# Edits to a minibinder against a YjgF-like enamine/imine deaminase

The target was a YjgF-like enamine/imine deaminase from Viridiplantae.

Target sequence: MHAAAVSSAKTIRGVSVARVALKNARAHTRSRVVDVRAAKKEIIATDKSPAALGPYSQAVKVGNTVYVSGQIGLTPAMEFAGSTVEEQTEQVMKNMGEVLNAAGATFDDVVKCTIMIANMDDFKTVNGIYGSRFPGENPPARATLAAKSLPLGALVEIDAVAVIG

Starting minibinder: MKEKLKKLLNDLKAMLDKYGKYHKDQKLVDLVYKTLDDLLEEVDSYSEESAAFTIRNVEAFKKRFEAMAKKEKAEREASGQ

Modelled complex:
Amino acid sequence: MHAAAVSSAKTIRGVSVARVALKNARAHTRSRVVDVRAAKKEIIATDKSPAALGPYSQAVKVGNTVYVSGQIGLTPAMEFAGSTVEEQTEQVMKNMGEVLNAAGATFDDVVKCTIMIANMDDFKTVNGIYGSRFPGENPPARATLAAKSLPLGALVEIDAVAVIG
Amino acid sequence: MKEKLKKLLNDLKAMLDKYGKYHKDQKLVDLVYKTLDDLLEEVDSYSEESAAFTIRNVEAFKKRFEAMAKKEKAEREASGQ
Repeated sequence: MHAAAVSSAKTIRGVSVARVALKNARAHTRSRVVDVRAAKKEIIATDKSPAALGPYSQAVKVGNTVYVSGQIGLTPAMEFAGSTVEEQTEQVMKNMGEVLNAAGATFDDVVKCTIMIANMDDFKTVNGIYGSRFPGENPPARATLAAKSLPLGALVEIDAVAVIG
Repeated sequence: MKEKLKKLLNDLKAMLDKYGKYHKDQKLVDLVYKTLDDLLEEVDSYSEESAAFTIRNVEAFKKRFEAMAKKEKAEREASGQ
């Protein structure tokens, strides 16, 4: 009986490539459909990222999808990591990594980001630091825009959507 | 929960009245005050669930901000400032 995971092929012990591919495909399809349709909102919180000041979560997870709130360059001690866009963007990406990890995700799972910059002249700097977290072949979708002001006077804010698995 | 949240927001303002001057980033302190005033204006529109959730957030913020401000105060007093 194939209750949880196990191989259905009986021909040869130890032959694994085709069997693993079939099982991974079947398990992946079944798991995705069930998780998406049955999932409830899970609130993600970590003390390794700044506390929220307002009625929002650091992230929420629904099934295998994680919606990460916009991160600004505050440390968990509630002070800006520095006065420069470089320092704040580095902290933004650190905060995002911690929130993703708390949700069971990594940067490799990120499929969409929105970058909000107080001054578009900072785009090249922000883009460089942001991009360093996505060095591979499949960077997330992205929007970038200028904002007249950002929370607490931040120079940069970045949110994300991640899909696990 | 709305009344508890209003009290907590006012307690955070009182903490800033006492310790905010020791924070090294006074522009940030000013913007936190503005955010608290905005939140106080919004509380009556919250659901009970949103208020309860916000209380947890504000408690965490207050604890971390206060700890940092007290550390700065102690450092200034040790240096004679």

All structures and outcomes here were computed by structure prediction, and none was measured.

## Y46A

Y46A ranked worse than the starting design, which remained the current lead. Binder Y46, in the loop before helix 3, had rested against target P55, and with alanine there the model could not place the binder reliably. Aromatic rings stack well on proline, and a methyl group was probably too small to stand in.

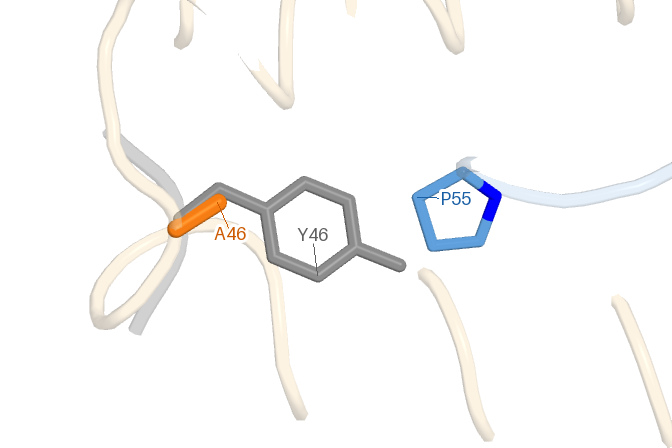
Y46A beside target P55, with the old side chain in gray, the new one in orange and the target in blue. Here and below, any dashes link polar atoms that lie close in one sampled model; the description keeps to bonds found in a majority of the models.

## L39I

The L39I mutant underperformed the current lead in silico and was dropped. On binder helix 2, L39 had joined T35 and L36 in packing against target L53. Isoleucine left the binding mode uncertain. It is about as large and hydrophobic as leucine but branches closer to the backbone, which suggested that shape mattered here.

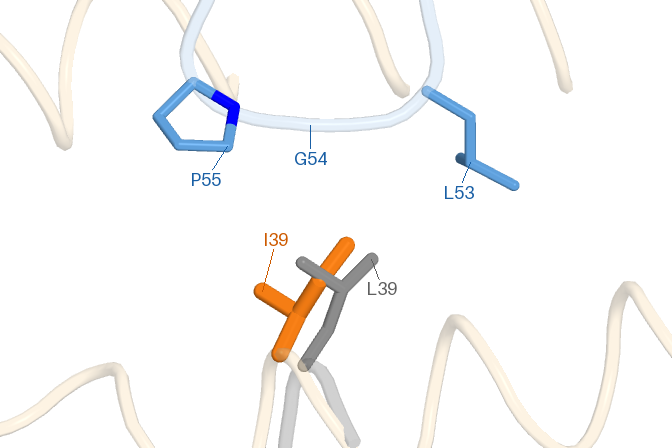
L39I with target L53, G54 and P55.

## S50V and M68L

Together, S50V and M68L ranked far better, and this mutant became the current lead. Both edits lay on binder helix 3. V50 only grazed target P55, as the serine had, and L68 lay against target E79, as the methionine had. Elsewhere, binder K24 lost its salt bridge to E79.

These contacts did not explain the gain. Valine may have suited the nearby proline better than a hydroxyl did, and leucine is less flexible than methionine, but neither edit was tested alone.

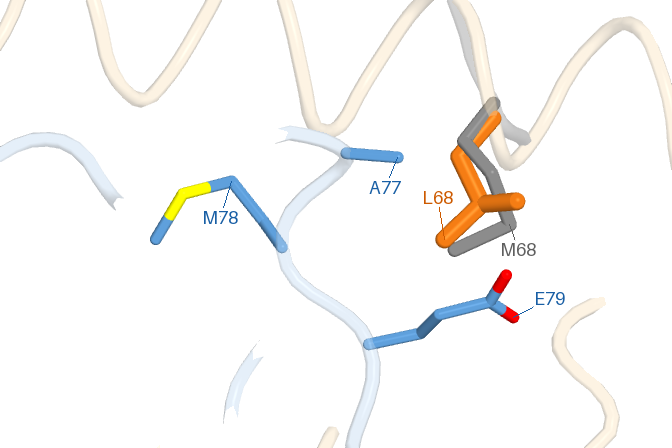
M68L with target A77, M78 and E79.

## N57Y

N57Y was predicted to be severely damaging relative to the current lead. From the middle of binder helix 3, N57 had touched target A52 and hydrogen-bonded to the backbone of target G54 and Y56. The tyrosine mutant gave no dependable complex. A compact amide can both donate and accept hydrogen bonds along an exposed loop, and a bulky phenol presumably could not reproduce that geometry.

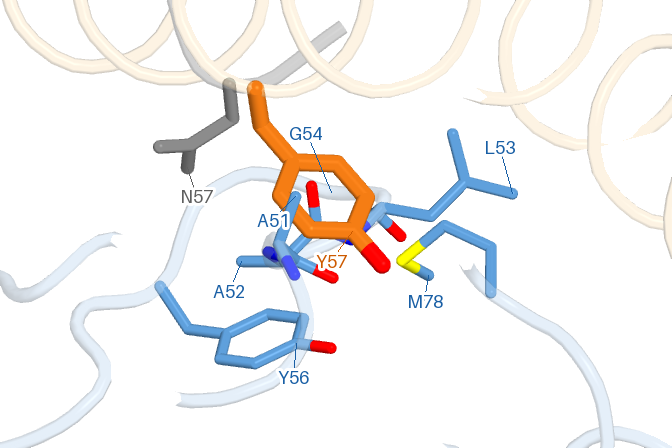
N57Y laid onto the earlier design's pose, with target A51, A52, L53, G54, Y56 and M78.

## R64K

R64K ranked far worse than the current lead. Binder R64, on helix 3, had lain against target D47, A51 and M78 while hydrogen-bonding to the backbone of target S49 and P76. With lysine, the docking became uncertain. Since the positive charge was retained, the likely loss was arginine's reach and its flat guanidinium group, which can bridge separate backbone carbonyls.

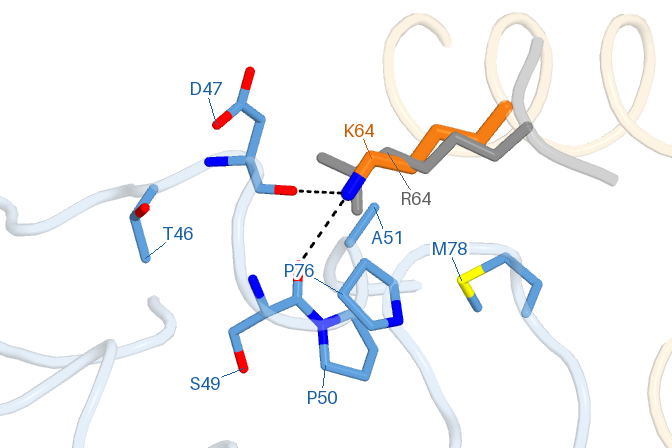
R64K among target T46, D47, S49, P50, A51, P76 and M78.

## A60E

A60E was predicted to be tolerated, ranking about level with the current lead, and was not carried forward. Binder A60, on helix 3, had scarcely reached target A51. The longer glutamate packed against it, and binder F65 gained contact with target M78. The position had room for this larger side chain, but the added contact brought no evident benefit.

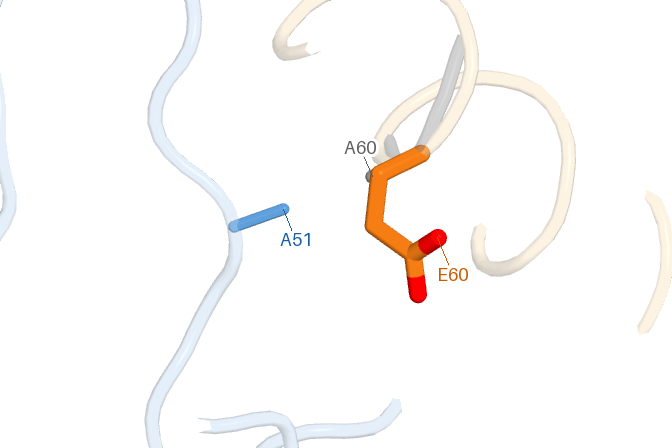
A60E next to target A51.

## F61Y and L68R

The mutant combining F61Y and L68R underperformed badly in silico. In the current lead, binder F61 had packed against target L53 and M78, and binder L68 against target E79. No trustworthy arrangement emerged for the mutant. A hydroxyl may have been costly to bury between hydrophobic residues, or arginine may have fitted poorly despite its complementary charge. The two effects could not be separated.

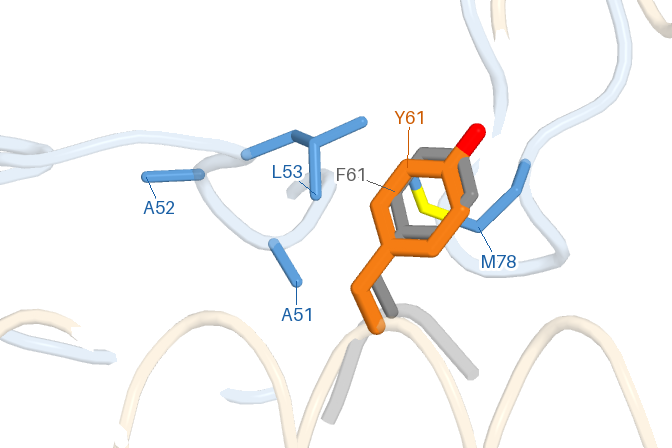
F61Y with target A51, A52, L53 and M78.

## E72Y

E72Y outperformed the current lead in silico by a wide margin and was carried forward. Binder E72, toward the end of helix 3, had held a negative charge close to target E79, whereas tyrosine formed a hydrogen bond to that residue. Nearby, binder F65 came to rest on target M78, and binder L68 on target A77. Trading repulsion for a hydrogen bond plausibly let this end of the helix settle against the target loop.

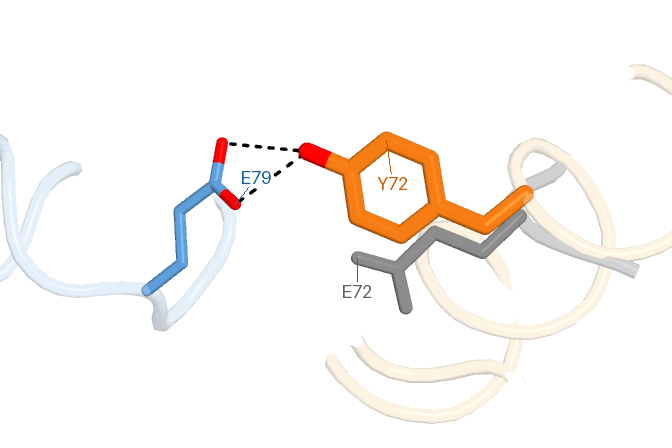
E72Y beside target E79.

## F61L

F61L was expected to reduce affinity sharply compared with the current lead. Without the binder's phenyl ring against target L53 and M78, the model found no convincing placement. Leucine kept the position hydrophobic, so the result pointed to a need for the ring's size and flat face.

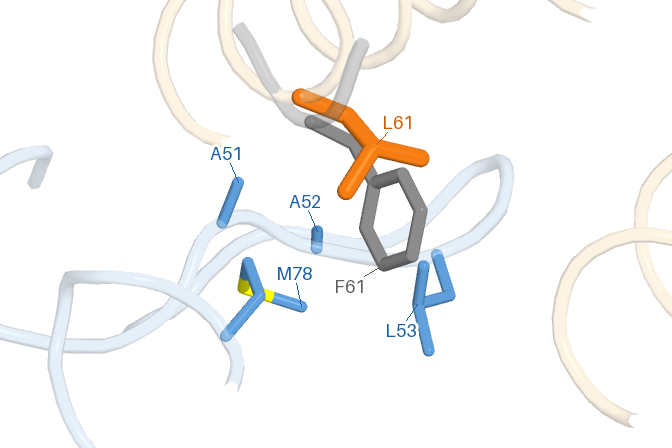
F61L with target A51, A52, L53 and M78.

## T54N

T54N ranked far worse and was discarded. In the current lead, T54 on binder helix 3 had contacted target G54 and P55, and asparagine kept only the glycine contact. Threonine's methyl group probably suited this small, largely nonpolar surface better than an amide, although the change in contacts was modest for so large a drop.

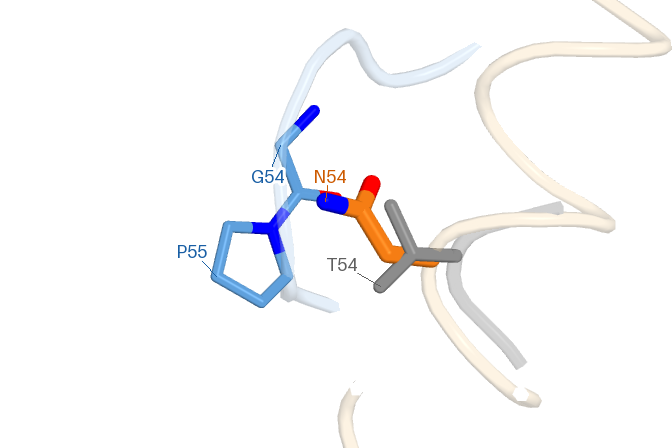
T54N against target G54 and P55.

## A60L and L68Y

Pairing A60L with L68Y was predicted to be highly damaging, so the current lead stood. Binder A60 had only brushed target A51, while binder L68 had covered target A77 and E79. The mutant's binding mode was unresolved. The earlier tolerance of glutamate at position 60 hinted that the tyrosine was too bulky, but branched leucine differs from glutamate, and either edit could have been responsible.

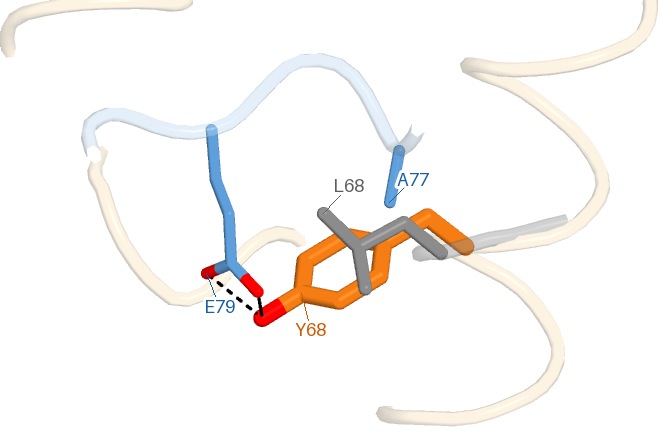
L68Y with target A77 and E79.

## L12F

L12F ranked better, and this mutant took over as the current lead. On binder helix 1, leucine and phenylalanine alike made only glancing contact with target L53. The differences appeared elsewhere: binder F61 gained contacts with target A51 and L152, while binder L36 lost its contact with target L53. The benefit was probably indirect, with the larger ring adjusting how the helices packed and presented F61.

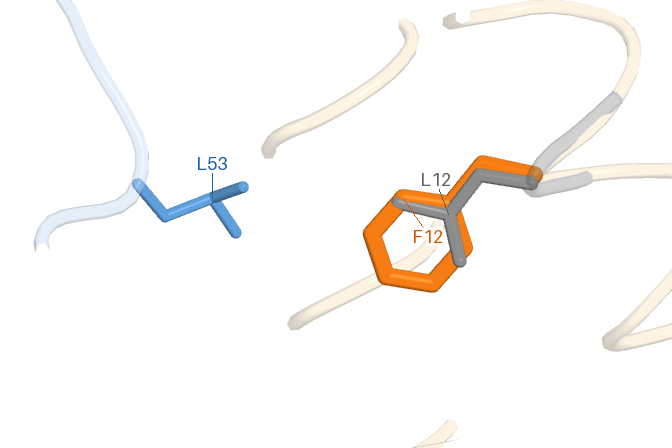
L12F near target L53.

## V32Y and F53Y

V32Y with F53Y greatly underperformed the current lead in silico. On binder helix 2, V32 had hardly touched target L53 and L152, whereas Y32 packed against L152 and hydrogen-bonded to the backbone of target M78. On helix 3, F53 had nestled against target I43, Y56 and S57, but Y53 contacted target P55 instead. Binder L28 also gained contact with target E79, and binder F61 lost target L152.

Vacating the F53 site may have outweighed the new hydrogen bond, or Y32 may have crowded F61. Neither edit was isolated.

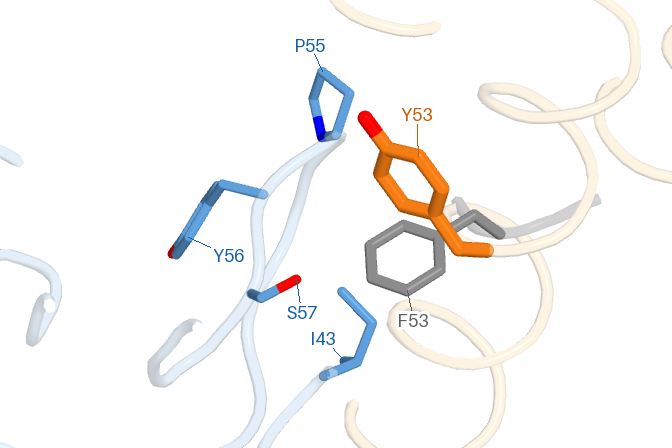
F53Y with target I43, P55, Y56 and S57.

## N57M

N57M was expected to reduce affinity greatly relative to the current lead, and its modelled complex was unreliable. Methionine is slimmer and more flexible than tyrosine, but it lacks the amide with which binder N57 bonded to the backbone of target G54 and Y56. Ring bulk alone therefore seemed unlikely to explain this position's sensitivity.

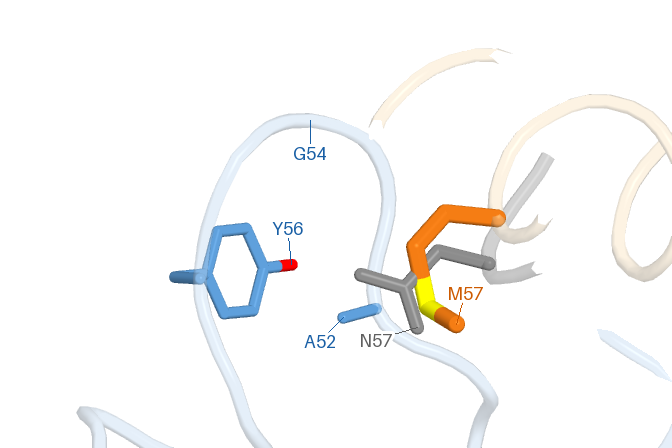
N57M with target A52, G54 and Y56.

## N57V

N57V ranked far worse than the current lead, and the binder could not be positioned with confidence. Valine is compact, but its side chain cannot hydrogen-bond to target G54 or Y56. With aromatic, flexible and small replacements all faring poorly, loss of the amide was the simplest shared explanation.

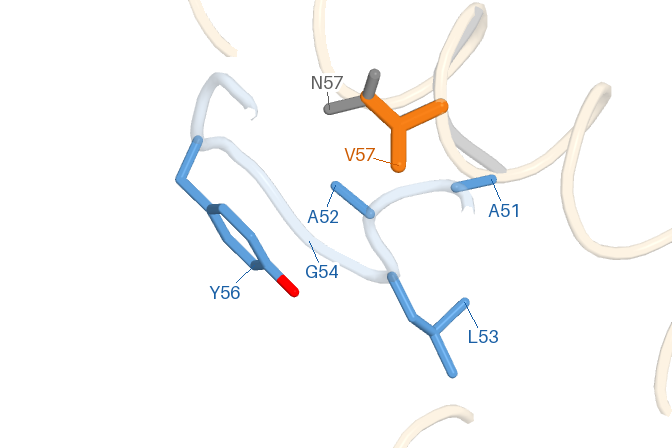
N57V laid onto the earlier design's pose, with target A51, A52, L53, G54 and Y56.

## The design carrying L12F, S50V, M68L and E72Y

The best design overall combined L12F, S50V, M68L and E72Y. It ranked far better than the start, and its interface was predicted with confidence.

Final sequence: MKEKLKKLLNDFKAMLDKYGKYHKDQKLVDLVYKTLDDLLEEVDSYSEEVAAFTIRNVEAFKKRFEALAKKYKAEREASGQ

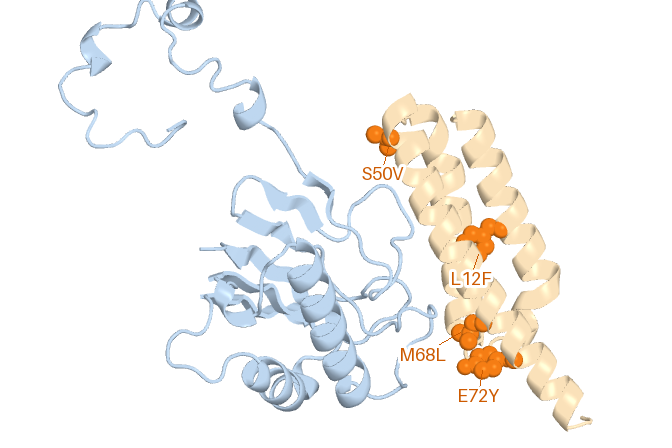
The final complex, with the target in pale blue, the binder in pale orange and the side chains that differ from the start as orange spheres.

## What the predictions favored

The target site consisted mostly of loops, and the predictions favored side chains on binder helix 3 that could hydrogen-bond to their backbone: asparagine at 57 for target G54 and Y56, and arginine at 64 for target S49 and P76.

Around these, they favored closely fitted nonpolar packing. Binder F61 covered target L53 and M78, with L39 also meeting L53, while binder T54 and Y46 lay along target G54 and P55. Binder F53 occupied the patch at target I43, Y56 and S57, and binder L28 and L31, which were never varied, contacted target L152. Near target E79, the preference was for a neutral hydrogen-bond donor, tyrosine, at binder position 72. Binder V50 and L68 were favored as a pair, and F12 seemed to help from behind the interface.

The predictions argued against placing an acid beside target E79, replacing the amide of binder N57 or trimming away the ring of binder Y46. They also disfavored the seemingly conservative L39I, T54N, F61L and R64K, suggesting that similar charge or polarity was not enough without the matching shape.